# Nanobody substitutions at the surface of a HAD family hydrolase

The target was a HAD family hydrolase from Planctomycetota.

Target sequence: MNIAFDIDDTITRHPVFFALVSQALVQAGHRVLILTFRDEHYRETTEADLHTWGITYDQLICWSMETCDLADIDTWKAEECRRHGVDVFFEDDPDVLARVDAATVCFMPFGSVSKSQKWNLTTARR

Starting nanobody, numbered sequentially along the chain: QVQLQESGGGLVQPGGSLRLSCAASGTNLEISLNGWYRQAPGKERELVASIGYGGSAKYAESVEGRFTISRDNVKNTLYLQMNSLKPEDTAMYYCRDFGRSSWGQGTQVTVSS

Here is the predicted structure of the unmutated complex.
């Protein structure tokens, strides 16, 4: 399977969990993709952070302003999921997930290492 | 914790100008895509401007030539300069760091004669 993870507010809220899951998935012969709005010019910094968190991945897909119009921003992650045949996508932003094809299994992680942030499932942003 | 605080909205006559600010904490705006959305009553949020690496910016057709997005990486603050304002620009304006799912409270812009 092709499994994609967002970085900010996904991996960064649950780094131990995504380290374990990413390693287990790659060891089981699945493809792990990282799909982020972090800019391509910061690829080396982003890869260093993923290494520090212990994330195992096959491909890092970064944002680039050179390839997108304004309208493309809202659909970019959904289009990348389709282009890469993503079967499962972990993403914290419900506006991103609302654009993803219905065939993709989507997970929106809850909880945080920060005590000041709460999730309310009855009022979760759409 | 990521916080985005919008300010600078207000009531202005058609043809007027406003400058919106978005102070960010708990995130580094420079490393990812940022933008300004607006939401008029009864409408969905729409992305009106984005800014990326090196200050590269893109605009919705409805605001191009009138709005200018900018970012101060030292102050970690996003700006929207709005000129030649029209009644159809009336909306709540929100800044966004696209790596994050949280939204600020927004700042109201009202353009009326």
């Amino acid at each position: 399977m092709n499994i994609a993870f967002d970085i900010d507010d996904t991996i960064t809220r649950h780094p131990v969990f995504f380290a374990l899951v990413s390693q287990a998935l790659v060891q089981a012969g699945h493809r792990v993709l990282i799909l982020t709005f972090r800019d391509e010019h910061y690829r080396e910094t982003t890869e260093a952070d993923l290494h520090t968190w212990g994330i195992t991945y096959d491909q890092l897909i970064c944002w680039s302003m050179e390839t997108c119009d304004l309208a493309d921003i809202d659909t970019w992650k959904a289009e990348e999921c389709r282009r890469h045949g993503v079967d499962v996508f972990f993403e914290d932003d419900p506006d991103v997930l609302a654009r993803v094809d219905a065939a993709t299994v989507c997970f929106m992680p809850f909880g945080s290492v920060s005590k000041s942030q709460k999730w309310n499932l009855t009022t979760a942003r759409r | 914790q990521v916080q985005l605080q919008e300010s600078g909205g207000g009531l202005v006559q058609p043809g007027g100008s406003l400058r919106l600010s978005c102070a960010a904490s708990g995130t580094n705006l420079e490393i990812s895509l940022n933008g300004w959305y607006r939401q008029a009553p009864g409408k969905e949020r729409e992305l009106v401007a984005s800014i990326g690496y090196g200050g590269s910016a893109k605009y919705a057709e409805s605001v191009e030539g009138r709005f200018t997005i900018s970012r101060d990486n030292v102050k970690n603050t996003l700006y929207l300069q709005m000129n030649s304002l029209k009644p159809e620009d009336t909306a709540m304006y929100y800044c966004r760091d696209f790596g994050r799912s949280s939204w600020g409270q927004g700042t109201q812009v009202t353009v009326s004669s």

Nothing was assayed; all structures and effects on binding are model predictions.

## CDR2 and the neighbouring loops

With K58L in place, the binder was predicted to outbind the starting design. In CDR2, the lysine had lain against the target's M65, C68, D69 and L70, hydrogen-bonding to the C68 backbone. Leucine gave up C68 but kept the rest, and its hydrocarbon side chain plausibly suited the methionine and leucine better. This mutant became the incumbent, the design on which further swaps were made.

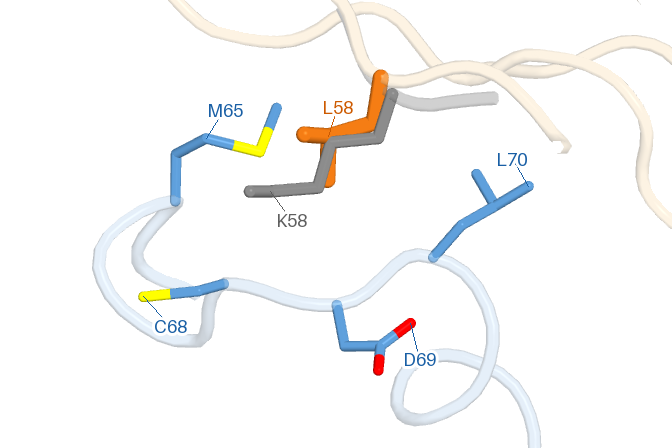
K58L beside the target's M65, C68, D69 and L70, with the old side chain gray, the new one orange and target residues blue. Dashes in these pictures mark polar contacts in a single prediction; the text counts only contacts that most of the models share.

For Y53V, also in CDR2, predicted binding deteriorated sharply against the incumbent. Tyrosine had spanned the target's D39, H41 and Y42, whereas valine no longer reached H41. A short, branched side chain probably covered too little of this loop, and Y53 stayed.

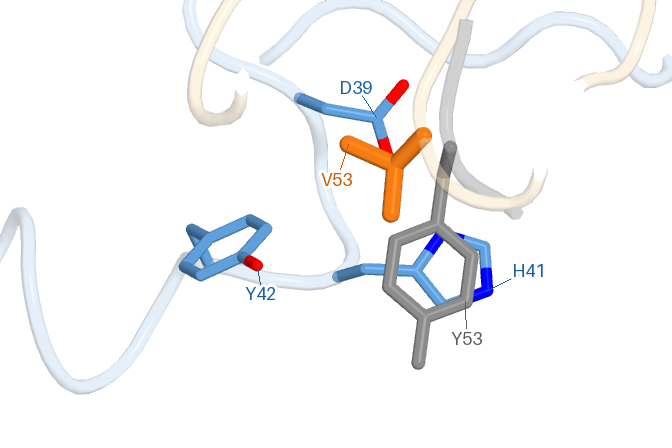
Y53V with the target's D39, H41 and Y42.

Together, S56K and R100Y left the modelled interaction about as strong as before, and neither was kept. K56 rested on the target's M65, which serine had only grazed. In CDR3, Y100 replaced the arginine's salt bridges to the target's D8 and D9 with close contact and a hydrogen bond to D8. The charge pairing seemed dispensable, unless K56 masked its loss.

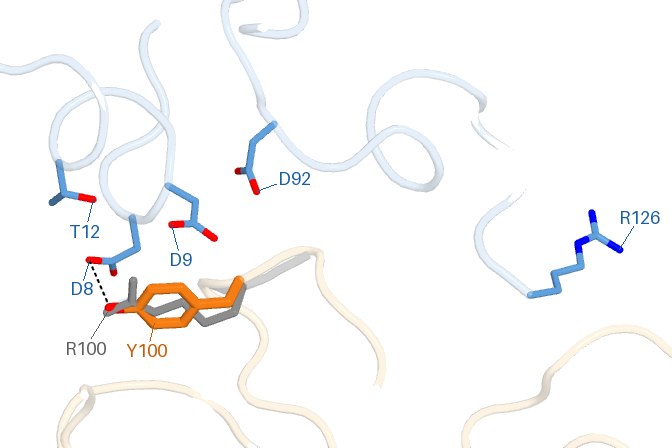
R100Y near the target's D8 and D9.

Carrying L33Y, S50L and Y53L, the binder was expected to fall far short of the incumbent. In CDR1, Y33 left the target's F37 and I73 and hydrogen-bonded to D39 and W63. L50 settled against the target's M65, L70 and I73, but L53 retained only Y42, which the binder's E30 lost. Removing Y53 could have sufficed to explain the decline, and the mutant was discarded.

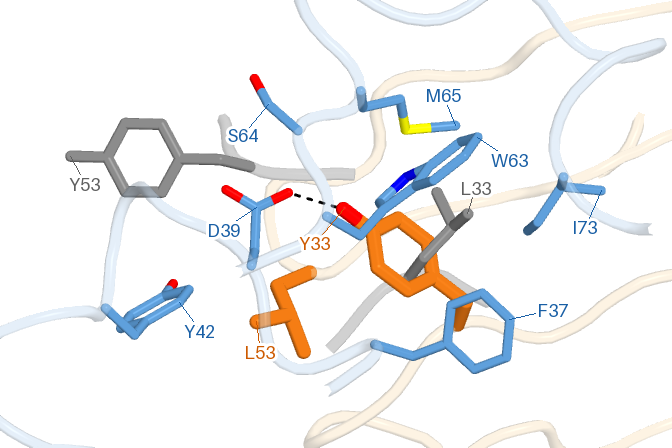
L33Y and Y53L among the target's F37, D39, Y42, W63 and I73.

## CDR1 and the hydrophobic patch

For L33I, predicted binding held steady. Isoleucine met the same hydrophobic target residues as leucine, F37, W63 and I73, suggesting that this patch tolerated either branching pattern. The incumbent was unchanged.

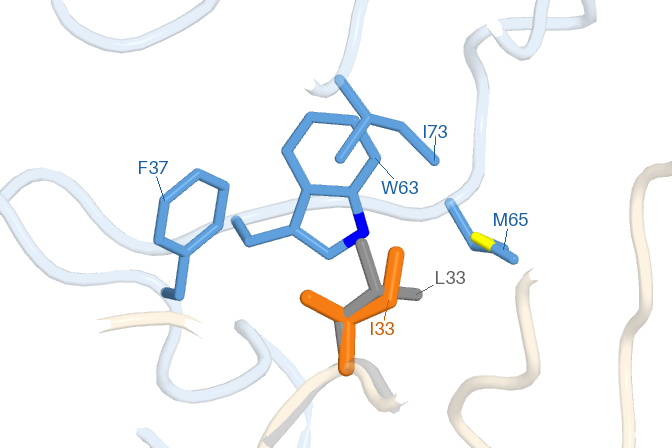
L33I against the target's F37, W63 and I73.

The pair L33F and G99Y weakened the computed interaction and was dropped. F33 kept the leucine's partners, while Y99 in CDR3 pressed against the target's D8 and R38, where glycine had made only glancing contact. The binder's R96 gained a salt bridge to the target's D74, but its E30 lost Y42 and its I31 lost R38. Either new ring may have displaced CDR1.

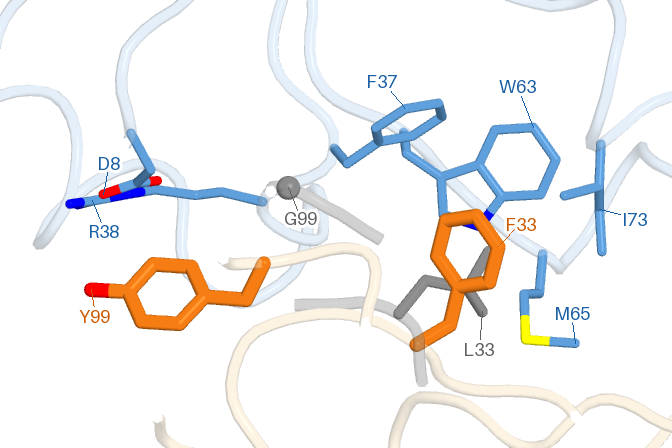
L33F and G99Y with the target's D8, F37, R38, W63 and I73.

With Y53K and L58F, the binder was predicted to underperform the incumbent badly. The complex could not be modelled reliably, so no new contacts could be read. Y53 had covered the target's D39, H41 and Y42, and L58 its M65, D69 and L70; both were retained.

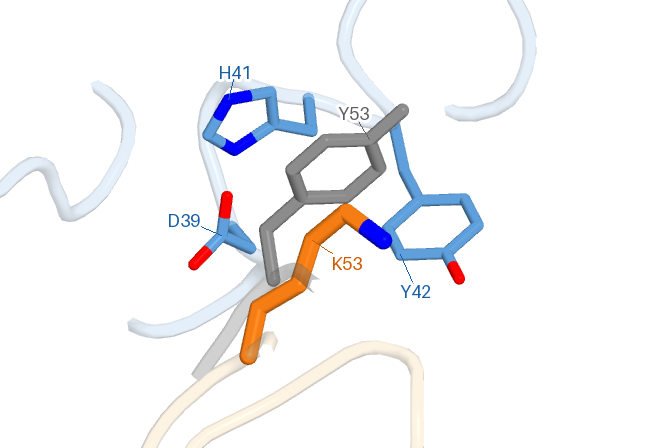
Y53K at the target's D39, H41 and Y42.

## CDR3 and the acidic loops

For I31K with S101W, predicted binding fell steeply, and neither swap was kept. K31 preserved the backbone hydrogen bond to the target's D39 but lost contact with R38, perhaps through repulsion between like charges. W101 extended to the target's P94 and D95 while forfeiting the serine's side-chain hydrogen bond to D92. Their effects could not be separated.

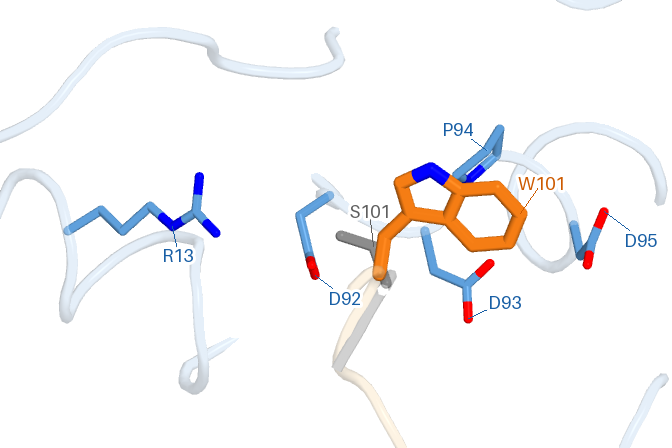
S101W beside the target's D92, D93, P94 and D95.

Combining L33P, R100Y and S101Y strengthened the modelled interaction, and all three passed into a new incumbent. P33 kept the target's F37, W63 and I73, and the binder's S32 now also touched F37. Y100 again exchanged salt bridges for a hydrogen bond to the target's D8, while Y101 gave up D92 to lie against D93 and P94. Proline may have stiffened CDR1, and aromatic rings often sit well on prolines such as P94, but no swap could be credited alone.

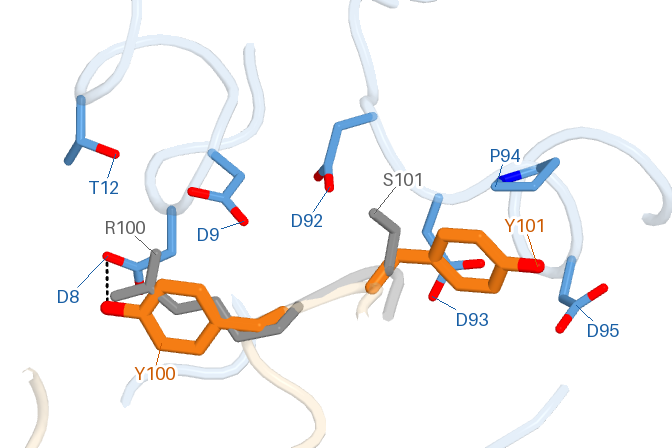
S101Y and R100Y with the target's D8, D9, D92, D93 and P94.

With P33V, F98R and Y101S in place, the binder was expected to bind more weakly than this incumbent. V33 lost the target's I73, and S101 returned to D92 at the expense of P94. In CDR3, R98 also left I73, forming salt bridges to the target's D74 and D93. The new charge pairs apparently did not repay the lost hydrophobic contact, and the mutant was set aside.

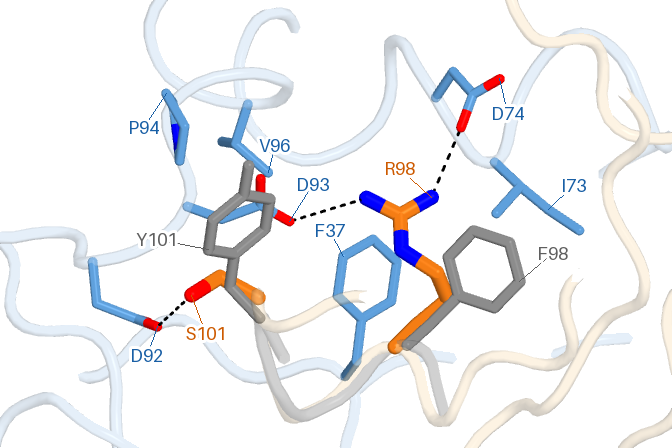
Y101S and F98R near the target's F37, I73, D74, D92, D93 and P94.

## The edges of CDR1 and CDR2

For S56T, predicted binding stayed level with the incumbent. Threonine rested on the target's M65, which serine had merely brushed. As with lysine earlier, the extra contact brought no evident gain, and S56 remained.

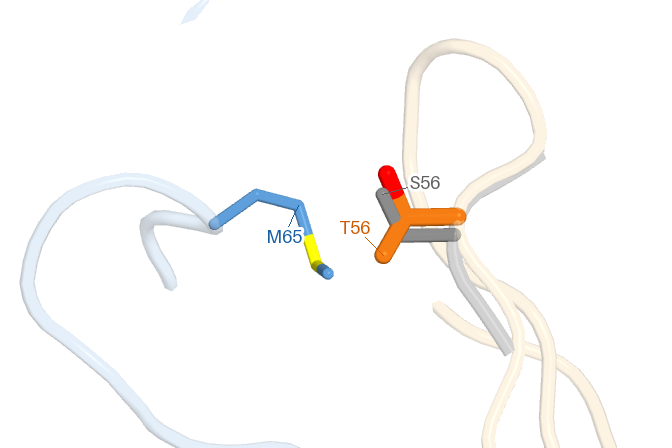
S56T next to the target's M65.

Together, E30L, P33M and R96D greatly weakened the predicted interaction, leaving no trustworthy model of the complex. The swaps removed the groups that had hydrogen-bonded to the target's Y42 and salt-bridged its D93, and altered the residue on the hydrophobic patch. An aspartate facing D93 could have been repelled, although the cause was unresolved. None was adopted.

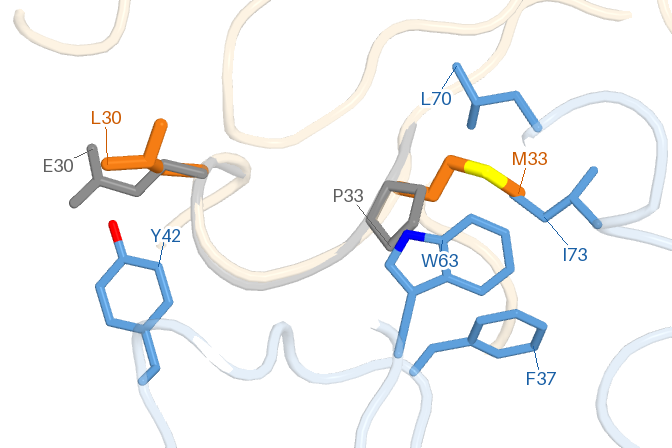
P33M and E30L, laid onto the earlier design's pose, with the target's F37, Y42, W63 and I73.

With P33L and Y53H, the binder was predicted to underperform the incumbent, which stood. L33 held the proline's partners and made a backbone hydrogen bond to the target's F37, though the binder's S32 lost that residue. H53 touched the target's D39, H41 and Y42, as tyrosine had. These contacts did not clearly explain the decline.

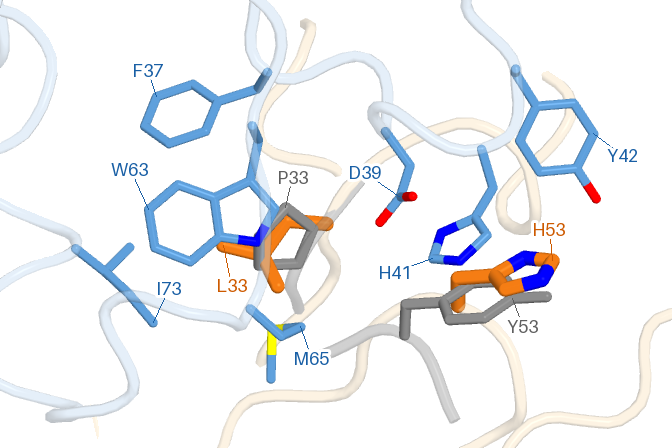
P33L and Y53H with the target's F37, D39, H41, Y42, W63 and I73.

For G52L with Y53D, computed binding deteriorated severely, and both were rejected. L52 reached the target's M65 and L70, which glycine had scarcely approached. D53 hydrogen-bonded to the target's H41 but lost Y42 and brought a negative charge close to D39, a likely penalty on top of losing the ring.

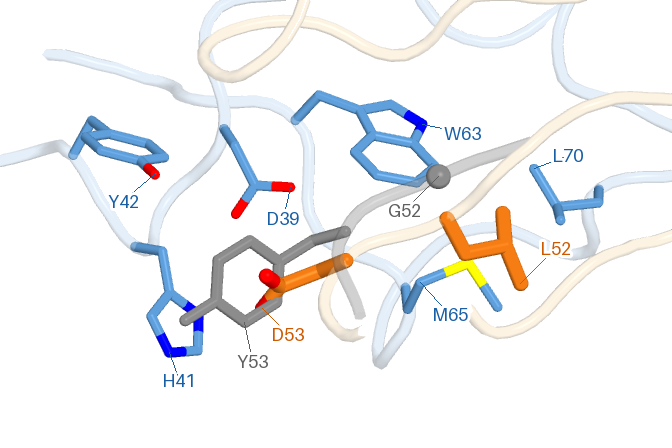
Y53D and G52L near the target's D39, H41, Y42, M65 and L70.

## CDR3 and its flanking contacts

The combination of Y53I, Y100H and Y101K markedly weakened the modelled interaction and was not retained. I53 kept the tyrosine's partners, H100 lost the hydrogen bond to the target's D8, and K101 lay along D92, D93 and P94 without forming a salt bridge. Touching the same residues was apparently no substitute for the tyrosines, though the loss could not be apportioned.

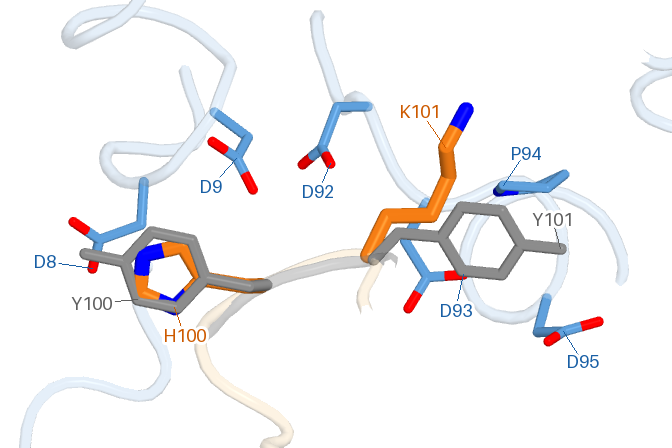
Y101K and Y100H with the target's D8, D9, D92, D93 and P94.

With E30D and G99S in place, the binder was predicted to outbind the incumbent, and the mutant replaced it. The shorter D30 kept the hydrogen bond to the target's Y42 while shedding other contact with it. S99 rested against the target's D8, which glycine had only skimmed. Serine may have filled a small gap without crowding, but the gain belonged to the pair.

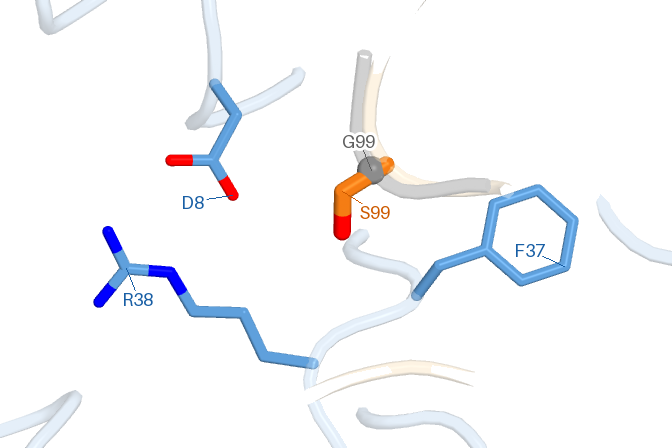
G99S beside the target's D8, F37 and R38.

For L58Y with S99F, predicted binding dropped far below the new incumbent, which was kept. Y58 touched the target's L70 and A71, as leucine by then did. F99 extended to the target's R38, while the binder's I31 lost Y42 and its Y100 lost the hydrogen bond to D8. Despite new hydrogen bonds elsewhere, the result echoed G99Y and suggested that a ring at 99 disturbed its neighbours.

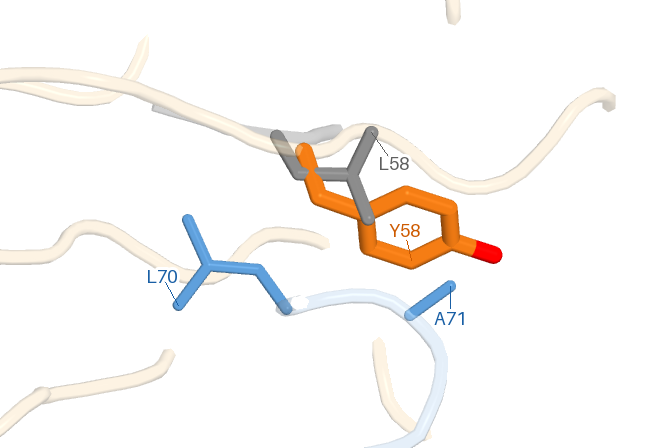
L58Y against the target's L70 and A71.

Together, P33V, F98R and Y100S weakened the computed interaction and were not carried forward. V33 and R98 both lost the target's F37, and S100 lacked the hydrogen bond to D8. R98 again salt-bridged the target's D74 and D93, but the binder's framework Y37 lost its hydrogen bond to D74. Added charge pairs once more seemed a poor exchange.

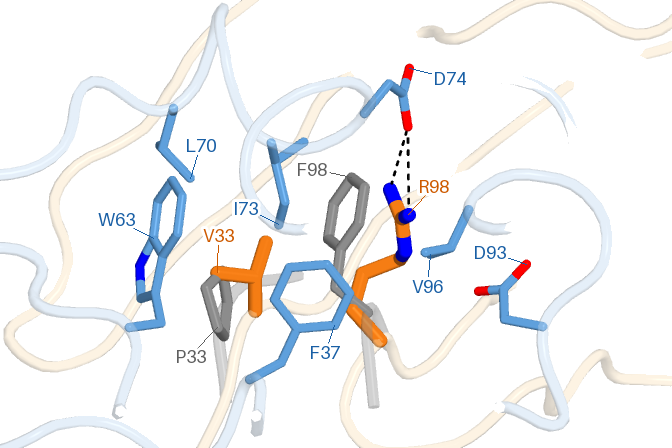
F98R and P33V among the target's F37, W63, L70, I73, D74 and D93.

## The interface as a whole

The best design overall carried E30D, L33P, K58L, G99S, R100Y and S101Y. It was predicted to bind far better than the starting nanobody, with a confidently modelled interface.

Final sequence: QVQLQESGGGLVQPGGSLRLSCAASGTNLDISPNGWYRQAPGKERELVASIGYGGSALYAESVEGRFTISRDNVKNTLYLQMNSLKPEDTAMYYCRDFSYYSWGQGTQVTVSS

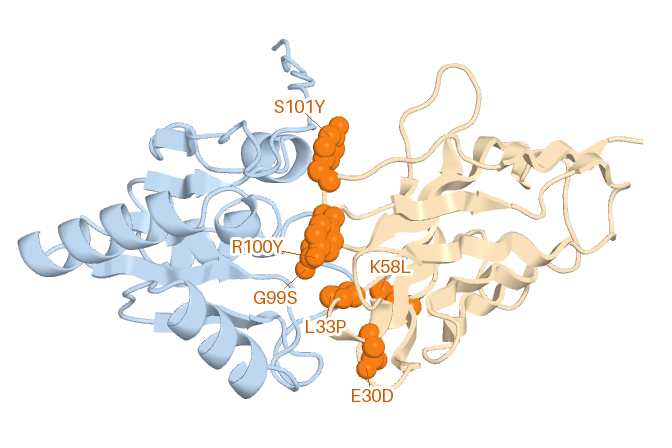
The final complex, with the target pale blue, the binder pale orange and side chains that differ from the start as orange spheres.

The predictions favored a tyrosine at binder position 53, spread across the target's D39, H41 and Y42. Every mutant that replaced it fared worse, although only valine was tested alone. They also favored nonpolar cover for the target's hydrophobic residues: proline, or a compact chain such as leucine or isoleucine, at 33 against F37, W63 and I73; phenylalanine at 98 against F37 and I73; and leucine at 58 beside L70. Position 56 appeared tolerant.

Along the acidic loops, the favored combination was a small serine at 99 and tyrosines at 100 and 101, facing the target's D8, D9, D93 and P94. The best design also held the target's Y42 through an acidic residue at 30, R38 and D39 through I31, D74 through Y37, and D93 through R96, though none of these was tested singly.

On evidence mostly from combined swaps, the predictions argued against aromatic rings at 33, 58 or 99, lysine at 31, and aspartate at 53 or 96. Despite the target's many aspartates, they also disfavored trading the ring at 98 for salt bridges.